# Designing an antibody Fv against a lipoprotein from Enterobacterales

Target lipoprotein, possibly a single domain of it: MQGIVKAVPLLCFLLLGCDPAEKEAPRGSGKTSYVAANLLGYNHMAGTNINWFSVNGYRGHAGGFTCCISLPEKWRPNMQVVVEWEVDPDPFPKNMPPMGTKEFRDYAKDHEANYRHYKAVATIPEYEDSCGLQVHFLPCQQIKVTATCHGPTHPDHPIKDPYRQSEPAQCPQ

Starting heavy and light chains, each numbered sequentially: VH: EVQLVESGGGLVQPGGSLRLSCAASGFTFDYYWMHWVRQAPGKGLEWVASINPYSGSTYYADSVKGRFTISADTSKNTAYLQMNSLRAEDTAVYYCARDEFPFYLEYWGQGTLVTVSS VL: DIQMTQSPSSLSASVGDRVTITCRASQSISNALAWYQQKPGKAPKLLIYSYSNLQSGVPSRFSGSRSGTDFTLTISSLQPEDFATYYCQQLLNPPLTFGQGTKVEIK

The two are predicted to dock like this:
Amino acid sequence: MQGIVKAVPLLCFLLLGCDPAEKEAPRGSGKTSYVAANLLGYNHMAGTNINWFSVNGYRGHAGGFTCCISLPEKWRPNMQVVVEWEVDPDPFPKNMPPMGTKEFRDYAKDHEANYRHYKAVATIPEYEDSCGLQVHFLPCQQIKVTATCHGPTHPDHPIKDPYRQSEPAQCPQ
Amino acid sequence: EVQLVESGGGLVQPGGSLRLSCAASGFTFDYYWMHWVRQAPGKGLEWVASINPYSGSTYYADSVKGRFTISADTSKNTAYLQMNSLRAEDTAVYYCARDEFPFYLEYWGQGTLVTVSS
Amino acid sequence: DIQMTQSPSSLSASVGDRVTITCRASQSISNALAWYQQKPGKAPKLLIYSYSNLQSGVPSRFSGSRSGTDFTLTISSLQPEDFATYYCQQLLNPPLTFGQGTKVEIK
């Protein structure tokens, strides 16, 4: 019933070396070190909303400050992440019923039933310094990721896809 | 070319209100953060407020929370700072700036002066 | 809230001198630091973004570096036009705080 609560204090005492360091990931220099970084979402699509996305279970928002995930300070080959996201394909509907009514509650159920859910594995490209993990949402449910220290319109930003795109009539298979 | 032009500054009595505008041109208002930064005469820079016009997310310095409201009108490429319950310590030049996220205020307007005195 | 402690508050130096200005964050801000230059009566101008990246059009005598929570702006050979006040800013998390500024005077 109260199961784990007593174990937490006892576990701490039993682990005589309870380290006061908050982040028990990498130890000092010469090992993998991690930096706190923003998780950033960039929606390149017109007329849709990214309700949420996650990277290895850590939630982010398109267009908000999301601090912080941990990234390795030094890049290594084959750094992969699992990205999940939810799309609202019609975030600004006309004729929304007044809030607090039955019509609104029925509308909201139907609206949420139209949300789309996606999942993909992405490889983080090489970076020299990490300045946050950017997830870019593209047509046909494609994504690109980067940890660049440049903003999206900087000439050295690796993702050149335009913003405010529409879905093509047919998506490539 | 990117341009930011602030307007709406002036002299106002304590307890009064003022609305600042930051008209943007030379870029689309998509994923850019807009910021207000102020500088009291002879003092340093103080961040005031930020908005992402796409998401509507807003953030405020503690010194202005509850009194100032940042907003944006993407159809007009304009950000606003509504300043209510003004105090003498709000006297400053107010700059707007564009953030090309991540992590820097790349373009700044020329500033508009707000003077709060009796 | 993240405090940015900038030092020195002012300095005087000769043309050709190497000048360093430091900014210490009260907690980790990763690489999310920018440096600005402000001349009297003008808006601030971005010099360095993401702690070490030189903004386009900024002379190569300016550089930025980091050691933990200590960030340094260096001017390798001070020029007369470098008379200005310099500010750091953290941009990891709101409030997006500035350092207090460093006034650089040319002898």
């Amino acid at each position: 019933m109260q199961g784990i609560v007593k174990a937490v204090p006892l576990l701490c005492f039993l682990l005589l070396g309870c380290d006061p360091a908050e982040k028990e990931a990498p130890r000092g220099s010469g090992k993998t070190s991690y930096v706190a970084a923003n998780l950033l979402g960039y929606n390149h699509m017109a007329g849709t909303n990214i309700n949420w996305f996650s990277v290895n279970g850590y939630r982010g928002h398109a267009g908000g400050f999301t601090c912080c995930i941990s990234l390795p300070e030094k890049w290594r080959p084959n750094m992969q992440v699992v990205v999940e996201w939810e799309v609202d394909p019609d975030p600004f509907p006309k004729n929304m019923p007044p809030m607090g009514t039955k019509e609104f509650r029925d509308y909201a159920k139907d609206h949420e039933a139209n949300y789309r859910h996606y999942k993909a594995v992405a490889t983080i490209p090489e970076y020299e310094d990490s300045c946050g993990l950017q997830v870019h949402f593209l047509p046909c449910q494609q994504i690109k990721v980067t940890a660049t220290c440049h903003g999206p319109t900087h000439p050295d930003h690796p993702i050149k896809d335009p913003y405010r795109q529409s879905e093509p009539a047919q998506c490539p298979q | 070319e990117v341009q930011l032009v602030e307007s709406g500054g002036g002299l106002v009595q304590p307890g009064g209100s003022l609305r600042l505008s930051c008209a943007a041109s030379g870029f689309t208002f998509d994923y850019y953060w807009m910021h207000w930064v102020r500088q009291a005469p002879g003092k340093g820079l103080e961040w005031v407020a930020s908005i992402n016009p796409y998401s509507g997310s807003t953030y405020y310095a503690d010194s202005v929370k509850g009194r100032f409201t940042i907003s944006a009108d993407t159809s007009k490429n304009t950000a606003y700072l509504q300043m209510n319950s003004l105090r003498a310590e709000d006297t400053a030049v107010y700059y707007c700036a564009r953030d090309e996220f991540p992590f820097y205020l790349e373009y700044w307007g020329q500033g508009t002066l707000v003077t709060v005195s009796s | 809230d993240i405090q940015m402690t900038q030092s020195p508050s002012s300095l005087s130096a000769s043309v050709g001198d190497r000048v360093t200005i430091t900014c210490r964050a009260s907690q980790s801000i990763s690489n999310a630091l920018a440096w600005y230059q402000q001349k009297p009566g003008k808006a601030p101008k971005l010099l360095i973004y993401s702690y070490s990246n030189l903004q386009s059009g900024v002379p190569s005598r300016f550089s930025g570096s980091r050691s933990g929570t200590d960030f340094t702006l260096t001017i390798s050979s001070l020029q007369p036009e470098d008379f200005a006040t310099y500010y750091c800013q953290q941009l990891l998390n709101p409030p997006l705080t500035f350092g207090q500024g460093t006034k650089v005077e040319i002898k």

None of these binders has been made or assayed; all structures and effects on binding are predictions.

## Light S52->K

Light S52, in CDR-L2, only grazes the target's D129. What happens when lysine takes its place?

The replacement is computed to be favorable, and the variant becomes the running best. K52 forms a salt bridge with D129, suggesting that a long, positive side chain suits this acidic loop.

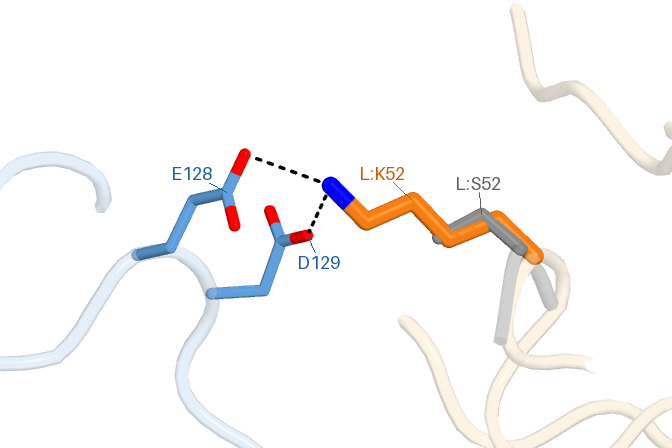
Light S52->K near target E128 and D129, with the old side chain gray, the new one orange and target residues blue. Dashes in these pictures mark polar contacts in a single prediction; a bond that most other predictions lack is treated as absent in the text.

## Heavy E100->M

Heavy E100, in CDR-H3, lies against target P152 and T153 and hydrogen-bonds to T153. Can methionine, similar in length but nonpolar, do the same job?

This variant is expected to reduce affinity sharply and is dropped. It cannot be placed reliably on the target, so its contacts are unknown. The carboxylate's hydrogen bond may be an anchor that methionine cannot supply.

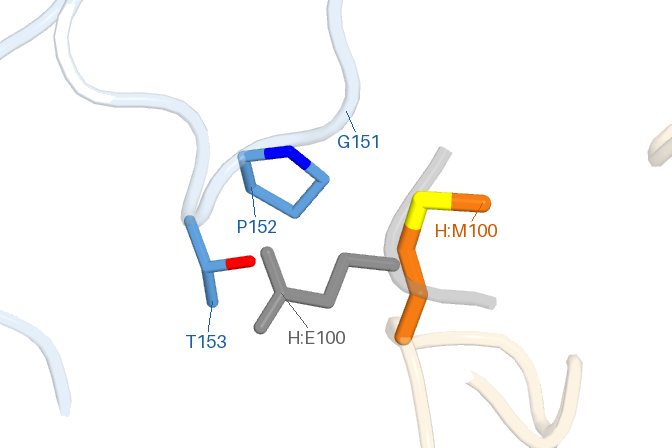
Heavy E100->M beside target G151, P152 and T153.

## Heavy Y31->D

Heavy Y31, in CDR-H1, rests against target Y163. How does a small acid compare with the ring?

Predicted affinity is essentially unchanged, so Y31 stays. D31 makes a salt bridge with target R164, and heavy Y32 gains a hydrogen bond to target T153, while light Y49 loses its packing against target H150. The gains and losses seem to cancel.

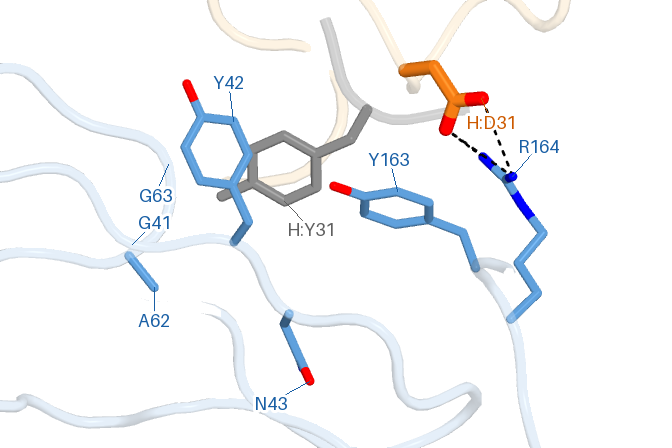
Heavy Y31->D among target residues including N43, Y163 and R164.

## Heavy F103->D and light S30->F

Heavy F103, in CDR-H3, brushes target L40, while light S30, in CDR-L1, hydrogen-bonds to the backbone of target A36. What if the first becomes charged and the second aromatic?

The pair is computed to be strongly unfavorable, and neither replacement is kept. The model gives no trustworthy binding arrangement. A charge near a hydrophobic surface could be costly, as could a bulky ring in place of a hydroxyl, but the effects cannot be separated.

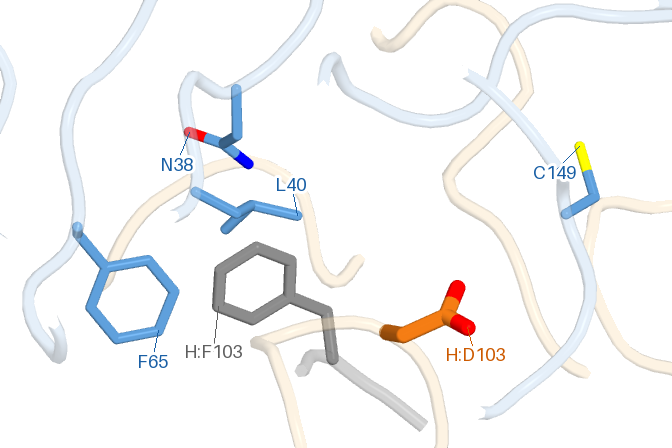
Heavy F103->D, with the variant laid onto the earlier design's pose, near target N38, L40, F65 and C149.

## Heavy D30->L

Heavy D30, in CDR-H1, lies against target R164 and forms a salt bridge with it. Is leucine, similarly branched but uncharged, enough?

Leucine is expected to reduce affinity, so D30 remains. L30 hardly reaches R164, and the lost charge pairing is the likely cost.

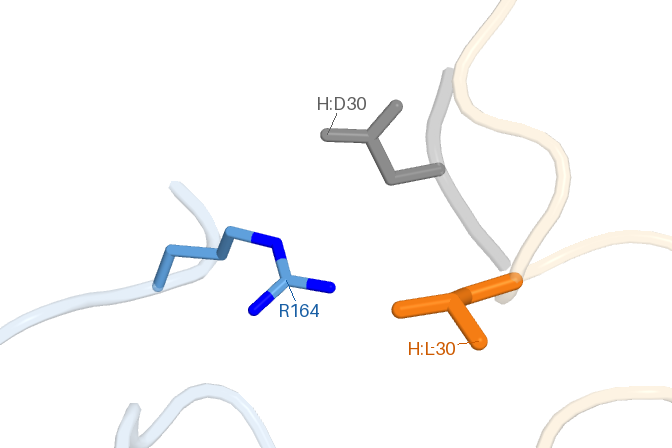
Heavy D30->L near target R164, with the old binder laid onto the new pose.

## Heavy Y104->G

Heavy Y104, in CDR-H3, hydrogen-bonds to the backbone of target G151. What follows from removing its side chain?

The replacement is expected to enhance affinity and joins light K52 in the running best. G104 has no stable contact with the target, but heavy F101 gains packing against target N38 and F65 and a backbone hydrogen bond to target Y42. Glycine may let the loop settle more comfortably, although these F101 contacts come and go between models.

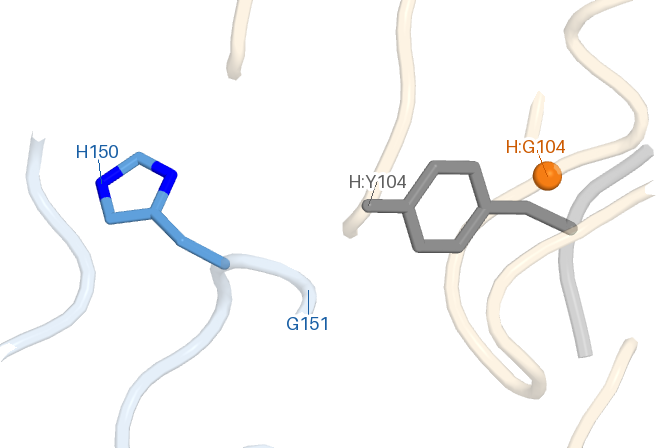
Heavy Y104->G beside target H150 and G151.

## Light K52->S

Light K52 holds its salt bridge with target D129. With heavy G104 now present, what does a return to serine do?

The reversal is computed to be about neutral, and the running best keeps K52. S52 makes no lasting contact, and heavy F101 loses its hold on target N38 and Y42. Meanwhile, heavy N52 gains a hydrogen bond to the target's G63 backbone, and light L92 meets target A36. The lysine's benefit apparently depends on the rest of the design.

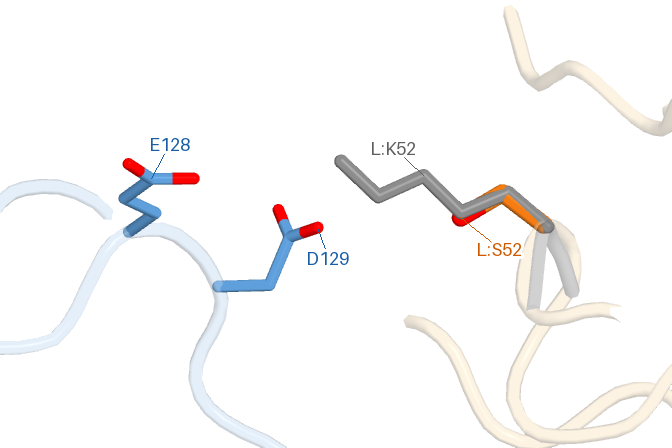
Light K52->S near target E128 and D129.

## Heavy F103->T and light S30->I

In the running best, heavy F103 lies along target C149, H150 and G151, and light S30 still hydrogen-bonds to the target's A36 backbone. How do two beta-branched side chains fare?

Together they are expected to reduce affinity substantially, and both are discarded. T103 retains only H150, while I30 touches A36 without the hydrogen bond. Heavy P102 picks up target C131 and C149, but light L92 loses target C67 and C68. Both variants that remove the F103 ring and the S30 hydroxyl fare badly, though neither reveals which loss matters more.

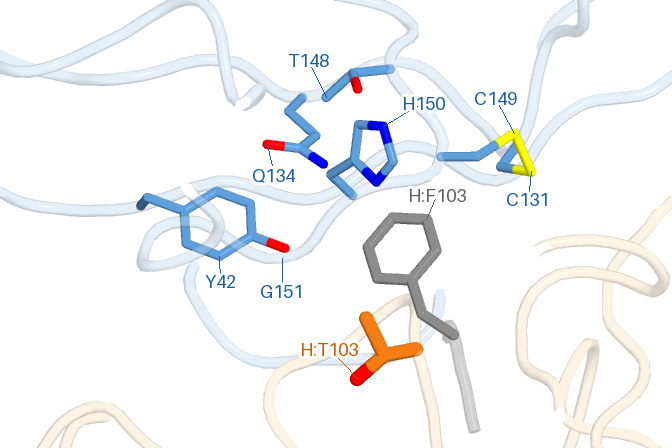
Heavy F103->T among target residues including C149, H150 and G151.

## Heavy S55->W and heavy S57->Y

These CDR-H2 serines both hydrogen-bond to the backbone of target G63, and S55 also sits against that residue. Is there room for two large aromatics?

The double replacement is computed to be favorable and is carried into the running best. W55 contacts target G41, I50, F53 and G63 and hydrogen-bonds to the G41 backbone. Y57 covers target H61, G63 and G64 and hydrogen-bonds to the A62 backbone. Nearby, heavy Y54 and Y59 gain hydrogen bonds to the target's I50 backbone and H61, respectively.

Glycines leave backbone exposed, which probably suits flat rings that also carry a polar group. This variant alone cannot divide the credit between them.

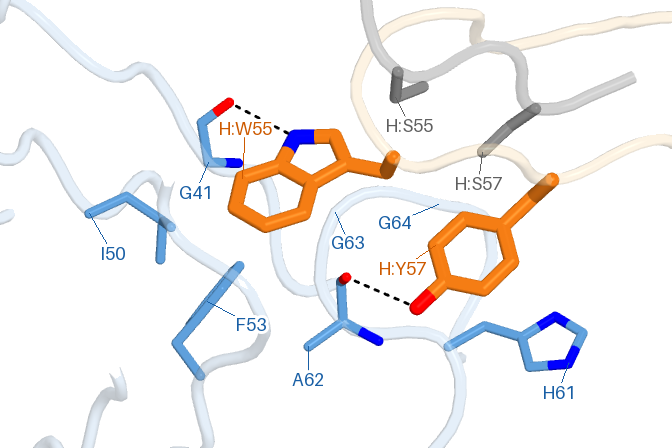
Heavy S55->W and S57->Y with target G41, I50, F53 and H61 through G64.

## Heavy D30->S and light N31->T

Heavy D30 pairs with target R164, and light N31, in CDR-L1, hydrogen-bonds to the backbone of target S130. Can small hydroxyl side chains stand in for them?

A large drop in affinity is expected, so the running best is unchanged. S30 makes no persistent contact, and T31 touches target D129 and C131 but lacks the S130 bond. Heavy Y31 also loses target N43. The missing salt bridge probably contributes, as it seems to with leucine, but the share due to T31 is unknown.

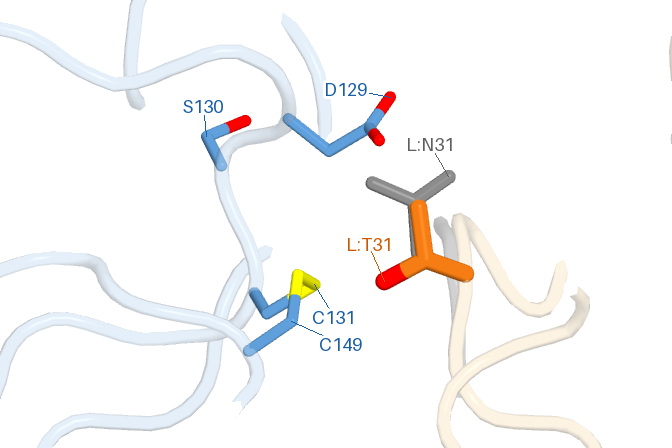
Light N31->T with target D129, S130, C131 and C149.

## Heavy Y54->R

Heavy Y54, in CDR-H2, hydrogen-bonds to target N43, N49 and the I50 backbone. Arginine also donates hydrogen bonds, so can it serve here?

Arginine is computed to be highly unfavorable and is not adopted. R54 bonds to the target's M45 backbone instead and brings its positive charge close to target R164. Heavy W55 loses its bond to target G41, and heavy Y31 loses target N43. Charge repulsion and a disrupted polar network are plausible causes.

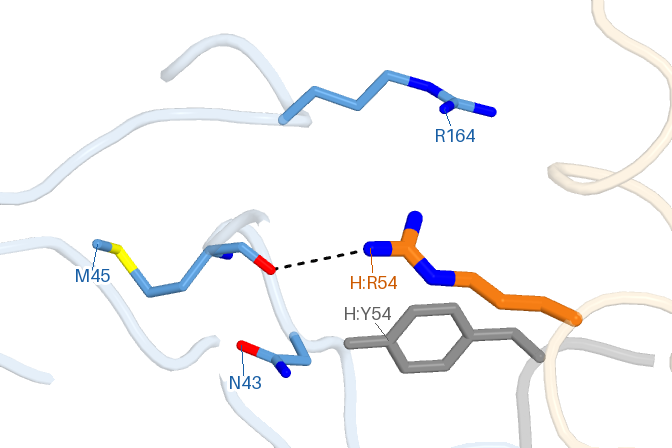
Heavy Y54->R near target N43, M45 and R164, with the old binder laid onto the new pose.

## Heavy W55->G

Heavy W55 spans target G41, I50, F53 and G63, with a hydrogen bond to the G41 backbone. What does glycine do here while heavy Y57 remains?

This replacement is expected to reduce affinity, and W55 is retained. G55 just skims target A62, and heavy Y54, Y57 and Y59 lose their respective bonds to target I50, A62 and H61. The tryptophan thus appears to contribute in its own right, perhaps also by steadying its neighbors.

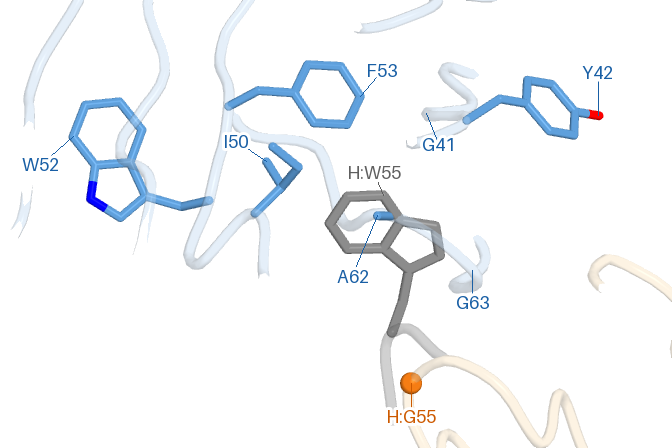
Heavy W55->G among target residues including G41, I50, F53 and A62.

## Heavy F29->M

Heavy F29, in CDR-H1, is modelled against target Y42, P152, T153 and Y163. How does a flexible hydrophobic chain compare?

Little change in affinity is expected, and F29 stays. Yet M29 keeps no consistent target contact, and heavy Y31 loses target N43. The contacts do not explain this neutral result.

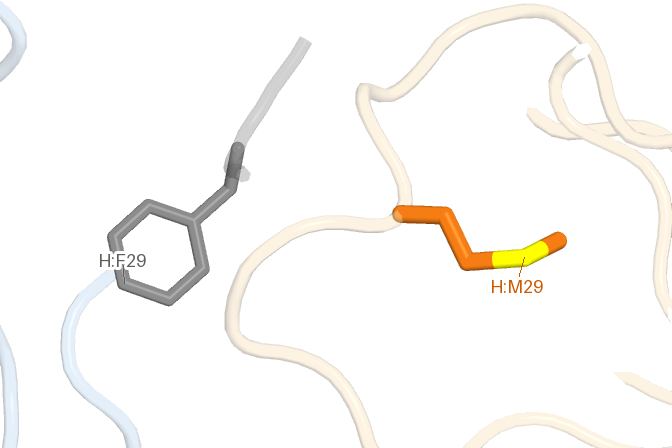
Heavy F29->M, with the old binder laid onto the new pose and no target residue close enough to draw.

## Light P94->A

Light P94, in CDR-L3, sits against target F65. Does alanine suffice?

The variant is computed to be unfavorable, leaving P94 in place. A94 scarcely meets F65, and light N93 loses contact with target C67. Proline likely provides both a nonpolar face for the aromatic ring and a constraint on loop shape.

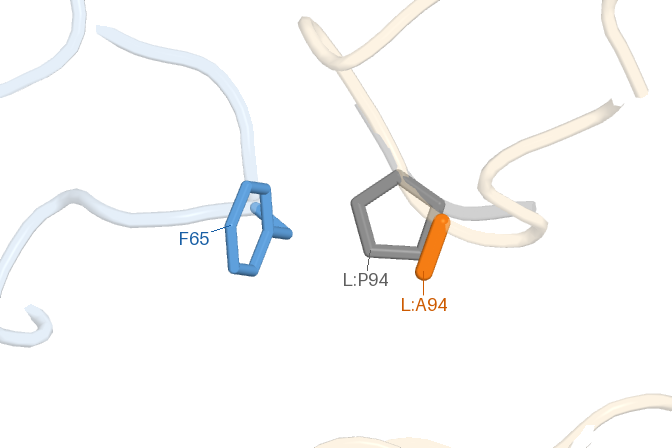
Light P94->A beside target F65.

## Heavy Y57->M

Heavy Y57 covers target H61, G63 and G64 and hydrogen-bonds to the A62 backbone. What happens with methionine while heavy W55 remains?

Methionine is expected to reduce affinity, so Y57 is kept. M57 makes only glancing contact with H61, and heavy Y59 loses its bond to that residue. Hydrophobic bulk alone seems insufficient: the flat ring, its hydroxyl or both probably matter.

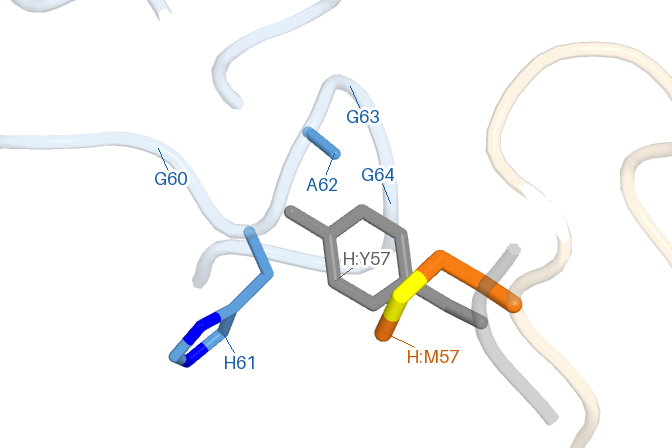
Heavy Y57->M along target G60 through G64.

## Light Y51->N

Light Y51, in CDR-L2, leans against target D129 and hydrogen-bonds to it. Can a shorter polar side chain take over?

Asparagine is computed to be unfavorable and is set aside. N51 has no sustained target contact, probably because it lacks tyrosine's reach. In the other chain, heavy Y54 loses its bonds to target N49 and I50, and heavy W55 loses target F53, hinting at a wider shift.

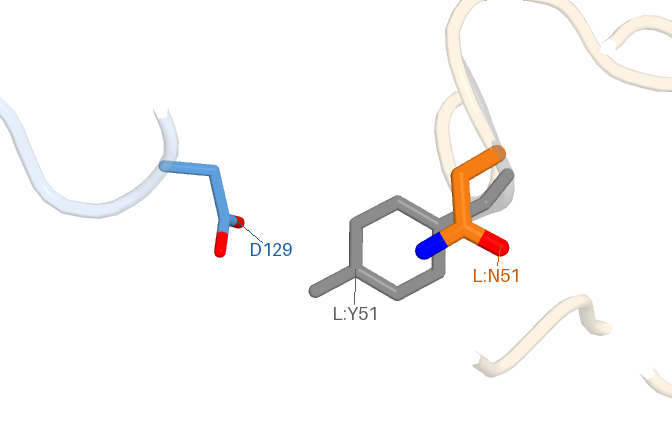
Light Y51->N near target D129.

## The resulting design and what the target favors

The best design overall combines light S52->K with heavy Y104->G, S55->W and S57->Y. It is expected to enhance affinity greatly over the starting Fv, and its interface is modelled with confidence.

Final sequences: VH: EVQLVESGGGLVQPGGSLRLSCAASGFTFDYYWMHWVRQAPGKGLEWVASINPYWGYTYYADSVKGRFTISADTSKNTAYLQMNSLRAEDTAVYYCARDEFPFGLEYWGQGTLVTVSS VL: DIQMTQSPSSLSASVGDRVTITCRASQSISNALAWYQQKPGKAPKLLIYSYKNLQSGVPSRFSGSRSGTDFTLTISSLQPEDFATYYCQQLLNPPLTFGQGTKVEIK

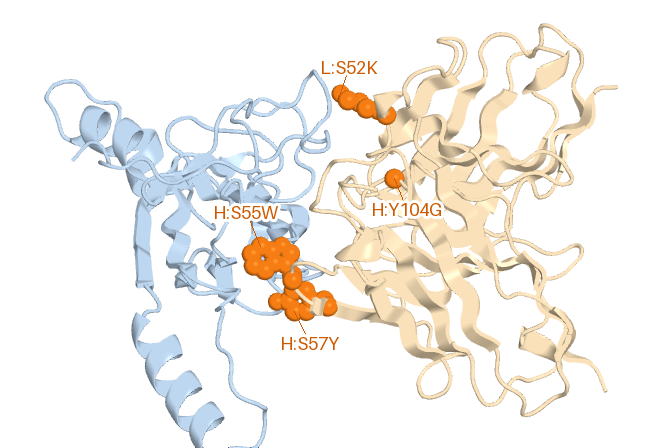
The whole final complex, with the target pale blue, the binder pale orange and side chains that differ from the start as orange spheres.

The predictions favor aromatics that can hydrogen-bond in heavy CDR-H2: Y54 toward target N43 and N49, W55 over target G41, I50 and F53, and Y57 along the target's H61 to G64 loop. They also favor proline at light 94 against target F65. Heavy W33, Y59 and P102 and light L96 touch F65 too, but their importance is untested.

At polar sites, the predictions favor acids at heavy 30, facing target R164, and heavy 100, facing target T153. Target D129 suits the reach of light Y51. Light K52 pairs with target E128 and D129 in the final model, though serine does about as well once heavy G104 is present. Glycine is preferred to tyrosine at heavy 104, while heavy 29 and 31 tolerate the replacements tried.

The predictions argue against nonpolar replacements for the two acids, a positive charge at heavy 54, and giving up the rings at heavy 55, heavy 57 or light 51. They also favor keeping heavy F103, light S30 and light N31, although the evidence for these comes only from paired replacements.